The chemical problem at this site was to cover a mixed surface of helix, strand and loop, on which nonpolar side chains lay among charged ones. Burying the former is favorable, whereas stripping water from the latter carries a cost. The target was a dinitrogenase iron-molybdenum cofactor biosynthesis domain-containing protein from Treponema sp., possibly a single domain of it, and the binder was a nanobody. All structures and binding outcomes were computed by prediction, and none was measured experimentally.

Target sequence: MADKLVGFASLDGLAVDEHFGHAQYWQIYNFAGDAEFVETRKMPPVCGGSCSENFEPAYQLLKDCKALFVAKIGQSAAAYMLGKGLKVFEAAGSIDRLALAIKEQGLV

Starting nanobody: QVQLQESGGGLVQAGGSLRLSCAVSGITVDDLSMYWYRQAPGKQRELVAIILDEDVIIYADSAKGRFTISRDNTKNTVYLQMDNLKPEDTAVYYCNAKRGSTSYWGQGTQVTVSS

The two are predicted to dock like this:
């Protein structure tokens, strides 16, 4: 069964609470079966005080994911990731509860 | 019997705002997964936003940055605030409620955005 990886922008691993431009920690879950935690990936924030519009490092870190869930994303970043084939959702709330909704709605 | 009734649609100029309401009867809204969908003429119905218990929220791409889903448990009602409306937002908007495997749909409310 092929992996269905999903990244959640979350500092504490409990809730989606990070804007795409500020996210330093990505909690990776595999949705091929029950949504199970895989690993935490770390990167410098894309907008570490000023936004450079260089989104390629984030894409390279996350390109094996089917989708990303973030608290907020700007139009330029969303367009960049979509152009690379990586869907980004804005969401709020606990990762466990979001995972149930993602499975029920077939978002990945 | 669970019933969902949308309201708040209408004709609005581009750049304008509307607030859609979904009044729920027969069950409390805080026990439900509540959804807004829309269907434009000639297109498939598409997800707009989800609100779950504990105010877990997901927005689809069609809603990012312009729409806000919310819930008022005292009125047993879910809302979709739509700002900065564009002609491509023209559609029938439906609310949908799910409890377990059971799904309930409203009849829809027309939103028309003129340029």
């Amino acid at each position: 069964m092929a992996d269905k990886l999903v990244g959640f922008a979350s500092l504490d691993g409990l809730a989606v609470d990070e804007h795409f431009g500020h996210a330093q920690y990505w909690q990776i879950y595999n949705f091929a079966g029950d949504a199970e935690f895989v690993e935490t990936r770390k990167m410098p924030p894309v907008c570490g005080g000023s936004c450079s519009e260089n989104f390629e490092p984030a894409y390279q870190l996350l390109k094996d994911c089917k989708a990303l869930f973030v608290a907020k994303i700007g139009q330029s970043a969303a367009a960049y990731m979509l152009g690379k084939g990586l869907k980004v959702f804005e969401a709020a709330g606990s990762i466990d509860r979001l995972a149930l909704a993602i499975k029920e709605q077939g978002l990945v | 019997q669970v019933q969902l009734q949308e309201s708040g649609g209408g004709l609005v100029q581009a750049g304008g705002s509307l607030r859609l309401s979904c009044a729920v009867s027969g069950i409390t809204v805080d026990d439900l997964s509540m959804y807004w969908y829309r269907q434009a003429p000639g297109k498939q119905r598409e997800l707009v936003a989800i609100i779950l218990d504990e105010d877990v929220i997901i927005y689809a791409d069609s809603a990012k940055g312009r729409f806000t889903i919310s819930r008022d448990n005292t009125k047993n009602t879910v809302y979709l605030q739509m700002d900065n409306l564009k002609p491509e937002d023209t559609a029938v908007y439906y609310c949908n409620a799910k409890r377990g495997s059971t799904s309930y749909w409203g009849q829809g409310t027309q939103v028309t955005v003129s340029s």

Numbering ran sequentially along each chain rather than by an antibody scheme. Each mutant was made from, and compared with, the best nanobody so far, termed the incumbent. The starting design had no reliably predicted binding position.

Serine 33 to threonine in CDR1, with leucine 52 to valine and valine 56 to threonine in CDR2, yielded a binder predicted to grip the target more firmly. A defined complex emerged, with binder Thr56 against target Gly93, Arg97 and Leu98. Binder Val52 only grazed target Arg97 and Ala101, and Thr33 made no persistent contact. Individual contributions could not be separated, and all three substitutions were carried forward.

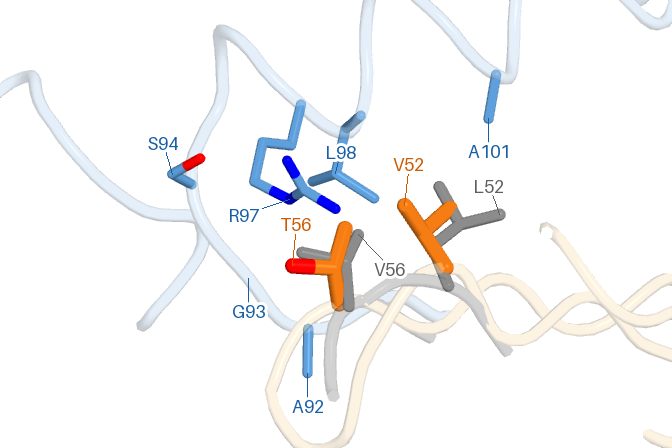
Valine 56 to threonine and leucine 52 to valine near target Gly93, Arg97, Leu98 and Ala101, with old side chains gray, new ones orange and target residues blue. Throughout, dashed lines are the polar contacts of just the one model drawn; only those that persist from model to model count as bonds in the text.

Predicted binding for the mutant combining isoleucine 50 to valine, threonine 56 to leucine and isoleucine 57 to leucine was far weaker than for the incumbent. Binder Ile50 had rested on target Gln105, and Ile57 had formed a main-chain hydrogen bond with target Ala92. No reliable complex remained. The loss of strand-favoring β-branched residues at 56 and 57 may have contributed.

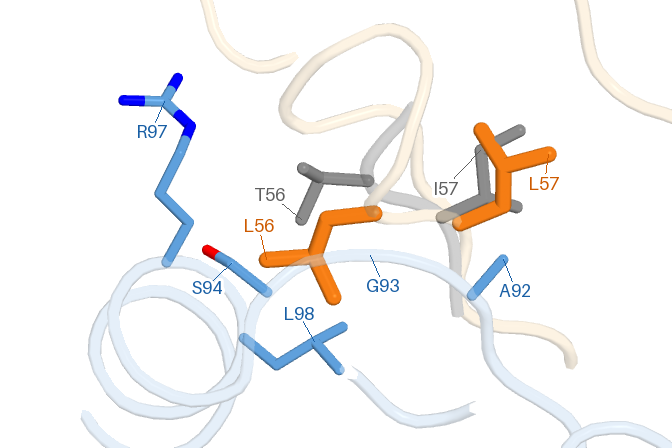
Threonine 56 to leucine and isoleucine 57 to leucine, overlaid on the incumbent's pose near target Ala92, Gly93 and Leu98.

Isoleucine 57 to glutamate, modeled alone, appeared to impair binding, and the binder's placement became uncertain. The bond to target Ala92 had used only the backbone, so the effect was probably indirect, with glutamate supporting an extended conformation less well than a β-branched residue.

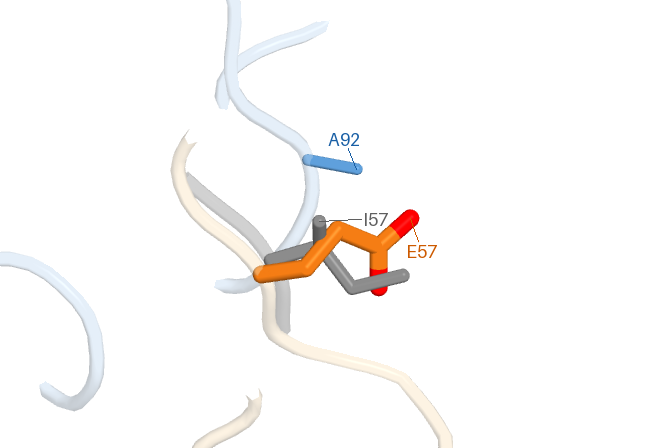
Isoleucine 57 to glutamate beside target Ala92.

Computed binding after tyrosine 35 to aspartate and threonine 56 to arginine was much weaker, with no dependable pose. Binder Tyr35 had hydrogen-bonded to target Glu104 and lain against Gln105. Either substitution could have introduced repulsion, with aspartate near target Glu104 or arginine near target Arg97.

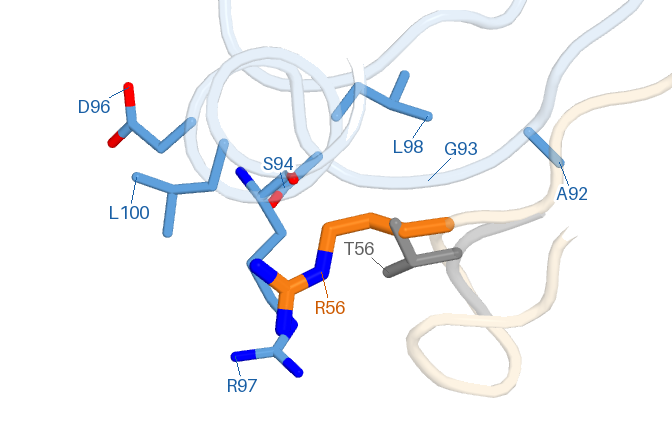
Threonine 56 to arginine, overlaid on the incumbent's pose near target Gly93, Asp96, Arg97 and Leu98.

Valine 52 to glutamate gave a binder predicted to hold the target far less firmly. The light contacts with target Arg97 and Ala101 gave way to an unresolved complex. Although the arginine offered a potential charge partner, the position seemed better suited to a small nonpolar group than to a carboxylate needing solvation.

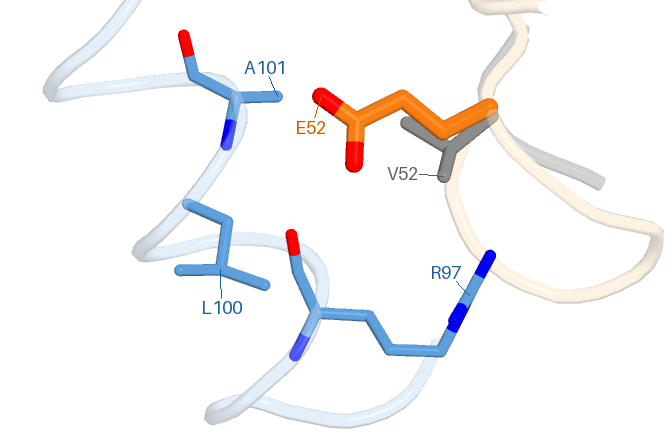
Valine 52 to glutamate, overlaid on the incumbent's pose near target Arg97, Leu100 and Ala101.

With isoleucine 50 to methionine, aspartate 55 to serine and tyrosine 59 to arginine, modeled affinity fell far below the incumbent's. Binder Asp55 and Tyr59 had paired through their backbones with target Gly93 and Glu90, respectively, while Ile50 met Gln105. The mutant could not be placed reliably, and the contacts did not identify the cause.

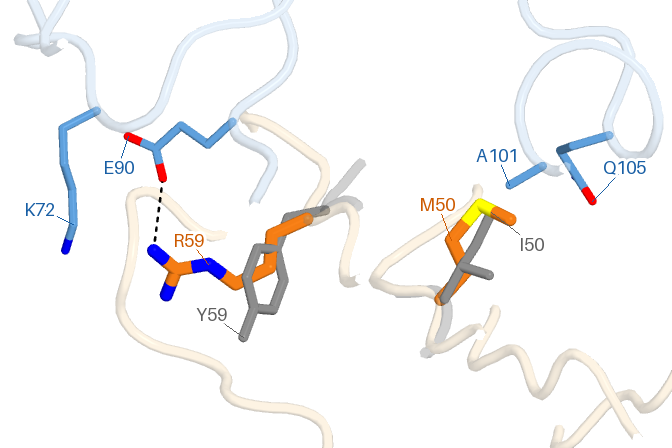
Tyrosine 59 to arginine and isoleucine 50 to methionine near target Lys72, Glu90, Ala101 and Gln105.

Isoleucine 58 to tyrosine appeared in the model to impair binding severely. Binder Ile58 had occupied a hydrophobic pocket formed by target Phe69, Leu98 and Leu107. No credible pose survived, suggesting that the pocket could not accommodate a large ring bearing a hydroxyl.

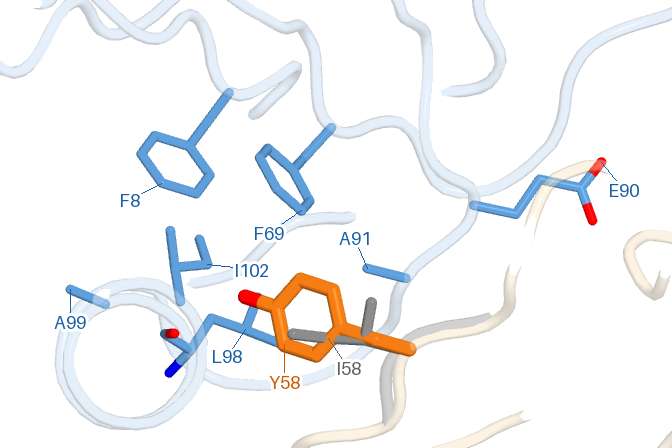
Isoleucine 58 to tyrosine, overlaid on the incumbent's pose near target Phe69, Ala91, Leu98 and Ile102.

Predicted binding after isoleucine 58 to leucine was much stronger. Leucine kept the contacts with target Phe69, Leu98 and Leu107 and also reached Ala91 and Ile102. Because the two residues are isomers, the gain probably reflected shape, with branching farther from the backbone fitting the pocket better. Binder Thr56 acquired a hydrogen bond to the target Ser94 backbone, while Val52 replaced it against target Arg97 and Leu47 replaced Ile50 against target Gln105. This mutant became the incumbent.

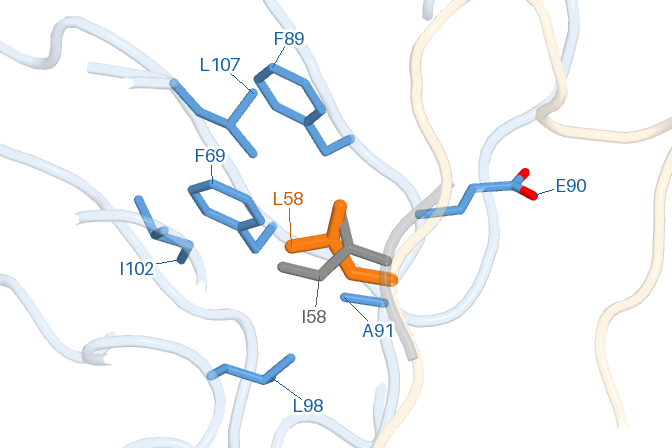
Isoleucine 58 to leucine among target Phe69, Ala91, Leu98, Ile102 and Leu107.

Aspartate 53 to tyrosine with threonine 56 to serine produced a binder expected to grip far less firmly, and no pose was well supported. Tyrosine could not reproduce the salt bridge from binder Asp53 to target Arg97. Serine kept a hydroxyl but lacked the methyl group that may have helped Thr56 fit against target Gly93 and Leu98.

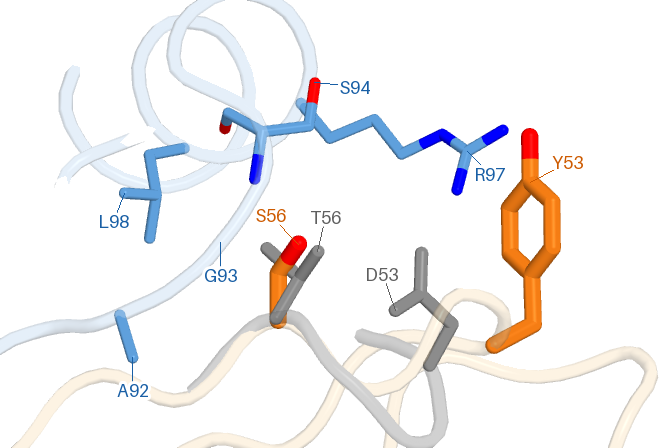
Threonine 56 to serine and aspartate 53 to tyrosine, overlaid on the incumbent's pose near target Ser94, Arg97 and Leu98.

For aspartate 55 to leucine with leucine 58 to tyrosine, computed affinity was far lower than the incumbent's. Neither the backbone bond to target Gly93 nor the pocket contacts could be assigned any longer. Tyrosine 58 had been sufficient for such a loss earlier, so little could be inferred about position 55.

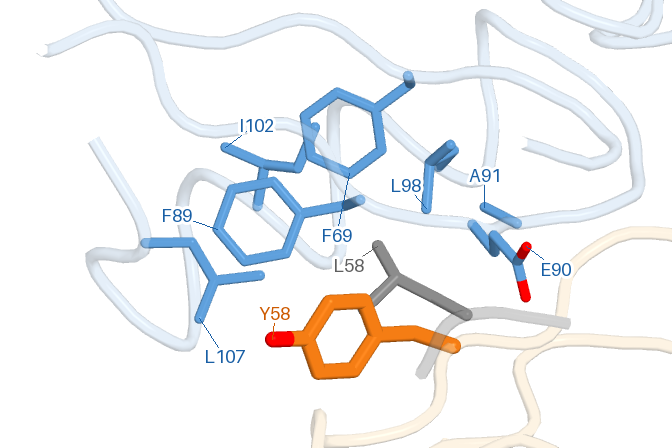
Leucine 58 to tyrosine near target Phe69, Ala91, Leu98 and Leu107.

Tyrosine 35 to glutamine, modeled with leucine 58 to tyrosine, appeared to weaken binding greatly and left the complex undefined. Glutamine might in principle have replaced the hydrogen bond to target Glu104, but any such effect was probably masked by crowding in the pocket.

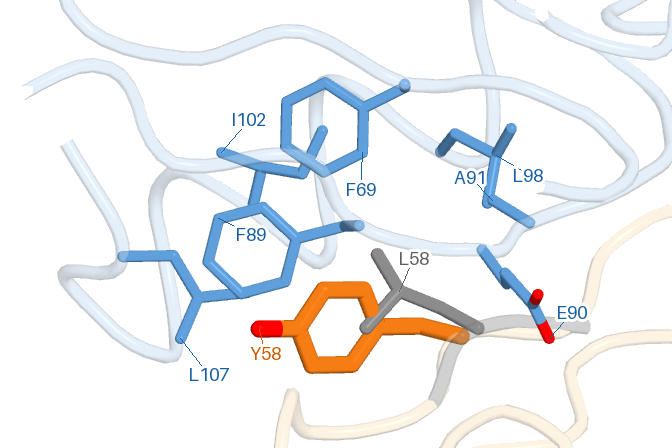
Leucine 58 to tyrosine, overlaid on the incumbent's pose near target Phe69, Leu98, Ile102 and Leu107.

Binding after tyrosine 35 to isoleucine and isoleucine 57 to threonine was predicted to be stronger. Binder Ile35 gave up the hydrogen bond to target Glu104 and only brushed Gln105, while Thr57, still β-branched, kept the backbone bond to target Ala92. Binder Leu47 gained contact with target Leu107, and Ile50 returned to Gln105. Binder Leu58 now lay against target Phe69, Ala91 and Leu107. This repacking may have explained the gain, although neither substitution was isolated. Both were retained.

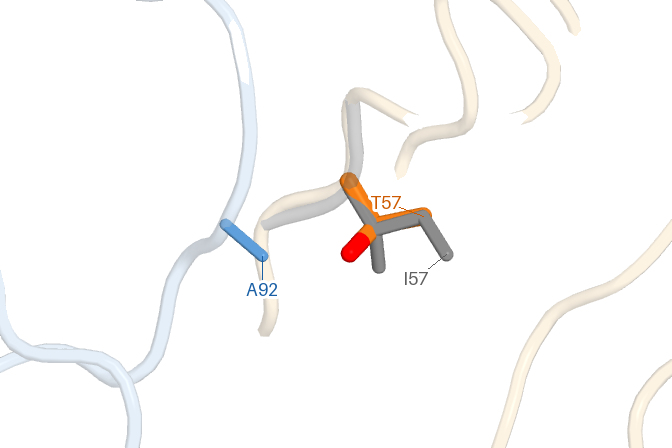
Isoleucine 57 to threonine beside target Ala92.

Threonine 28 to isoleucine with leucine 58 to isoleucine yielded a much looser predicted grip. Position 28 made no lasting contact in either form. Binder Ile58 stayed on target Phe69 and Leu107 but exchanged Ala91 for Phe89 and Leu98. Contacts from binder Leu47 to target Leu107 and Val52 to Arg97 disappeared, as did the Thr56 hydrogen bond to target Ser94, suggesting a shifted interface.

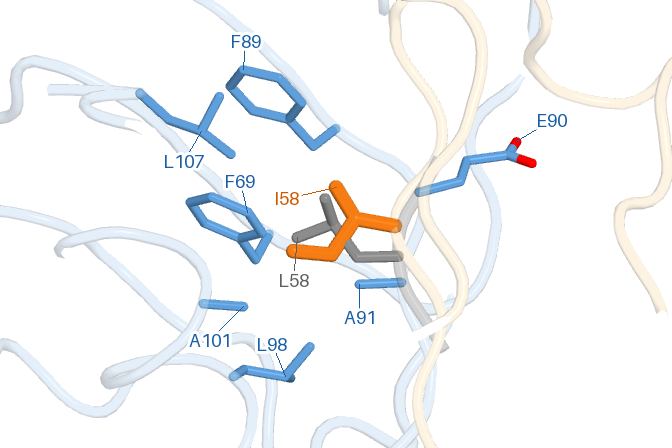
Leucine 58 to isoleucine near target Phe69, Phe89, Ala91, Leu98 and Leu107.

Modeled affinity for leucine 58 to isoleucine with serine 103 to asparagine was lower than the incumbent's. Binder position 103, in CDR3, formed no stable contact before or after. The same pocket rearrangement and neighboring losses recurred, implicating the shared isoleucine. The contacts did not clearly explain why this decline was smaller than the preceding one.

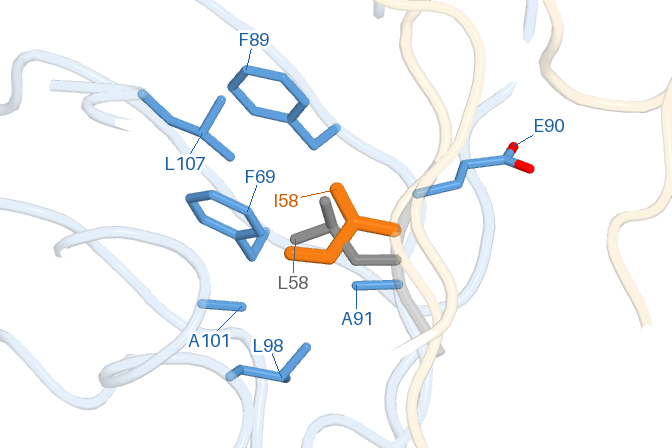
Leucine 58 to isoleucine among target Phe69, Phe89, Leu98 and Ala101.

Aspartate 53 to arginine with tyrosine 59 to serine appeared to impair modeled binding severely, leaving no trustworthy pose. The former replaced a salt-bridge partner of target Arg97 with a like charge, a plausible source of repulsion. The latter may also have loosened the backbone pairing with target Glu90.

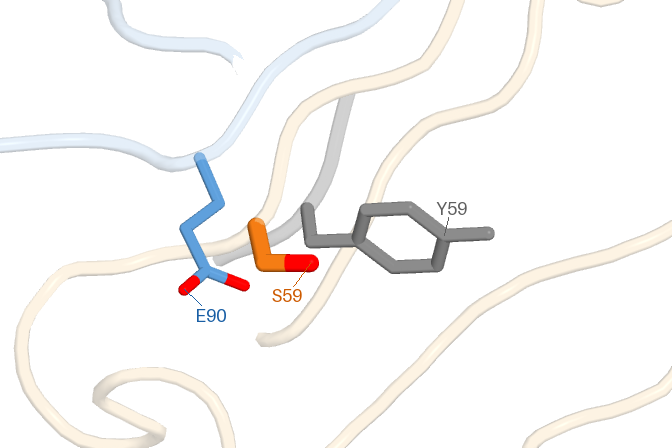
Tyrosine 59 to serine beside target Glu90.

Predicted binding after leucine 58 to isoleucine, tyrosine 59 to histidine and serine 103 to asparagine was about the same, and the incumbent stood. Binder His59 kept the main-chain bond to target Glu90. The Leu47 contact with target Leu107 and the Val52 contact with Arg97 were again lost, but binder Ala60 reached target Phe89, Lys98 bonded to the target Glu104 backbone, and the Ser94 bond survived. Histidine was the only difference from the earlier Ile58 and Asn103 mutant, so it apparently offset that deficit.

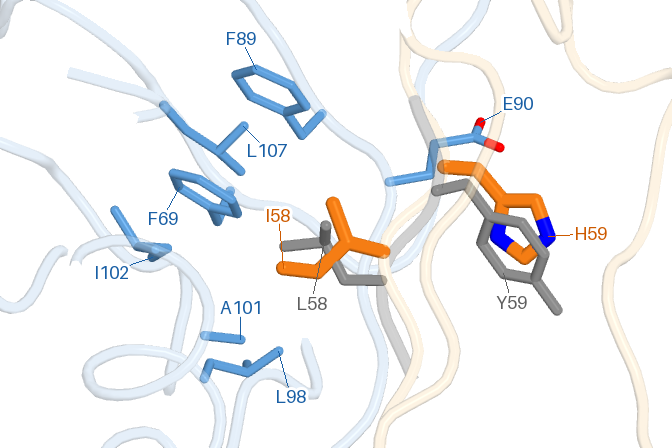
Leucine 58 to isoleucine and tyrosine 59 to histidine near target Phe69, Phe89, Glu90 and Leu107.

Aspartate 53 to tyrosine, leucine 58 to threonine and tyrosine 59 to serine gave a binder predicted to hold far less firmly, with no settled position. The charge pairing with target Arg97 was removed, and a smaller, polar residue faced the hydrophobic pocket. Either change, or the loss of the ring at 59, could have been responsible.

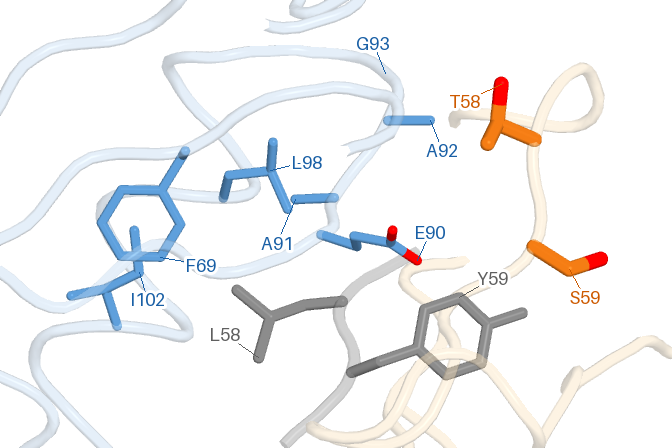
Leucine 58 to threonine and tyrosine 59 to serine, overlaid on the incumbent's pose near target Phe69, Glu90 and Ala91.

Computed affinity for leucine 58 to isoleucine with tyrosine 59 to histidine was roughly level with that of the incumbent, which was kept. The backbone bond to target Glu90 persisted, and binder Ala60 again met target Phe89. The same outcome without Asn103, and without the new bond from binder Lys98, suggested that neither had mattered much.

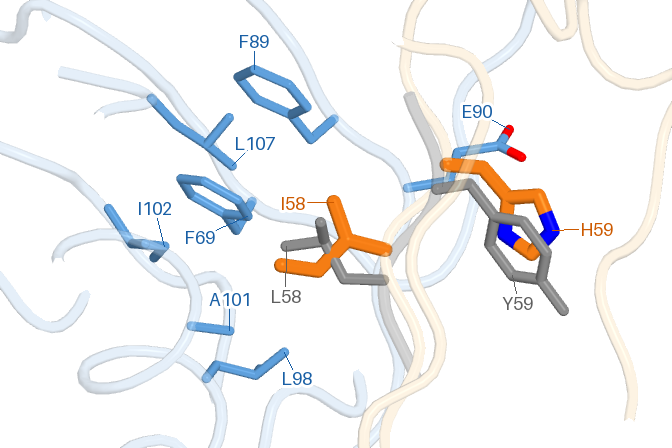
Leucine 58 to isoleucine and tyrosine 59 to histidine near target Phe69, Glu90, Leu98 and Ile102.

The best design overall carried Thr33, Ile35, Val52, Thr56, Thr57 and Leu58. It was predicted to bind far more strongly than the starting nanobody, although its interface was modeled with only moderate confidence.

Final nanobody: QVQLQESGGGLVQAGGSLRLSCAVSGITVDDLTMIWYRQAPGKQRELVAIIVDEDTTLYADSAKGRFTISRDNTKNTVYLQMDNLKPEDTAVYYCNAKRGSTSYWGQGTQVTVSS

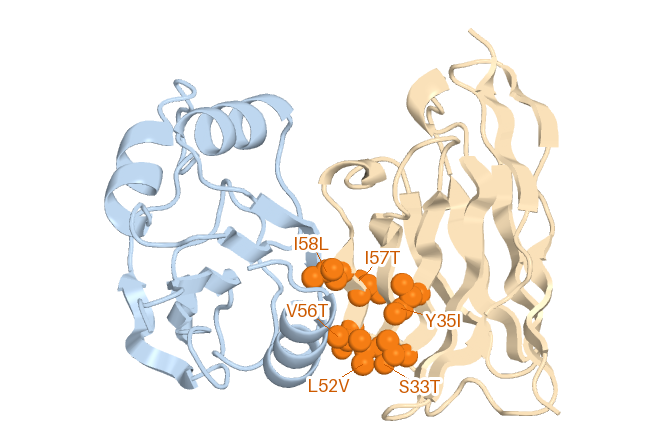
The final complex, with the target pale blue, the binder pale orange and side chains differing from the start as orange spheres.

The predictions favored an interface centered on an extended CDR2, with binder positions 55, 57 and 59 pairing through their backbones with target Gly93, Ala92 and Glu90. Leucine was preferred at 58, against target Phe69, Ala91 and Leu107, and isoleucine matched it only alongside His59. The best models had a β-branched residue at 57, a ring at 59, threonine at 56 bonding to target Ser94, and valine at 52 and aspartate at 53 against target Arg97. At the periphery, binder Tyr37, Leu47 and Ile50 met target Gln105, Lys64 engaged target Val88, Ile73 and Glu90, and Lys98 formed a salt bridge with target Glu104. The predictions argued most directly against tyrosine at 58 and glutamate at 52 or 57. Replacing Asp53 or Thr56 was also disfavored, though only in combination with other substitutions.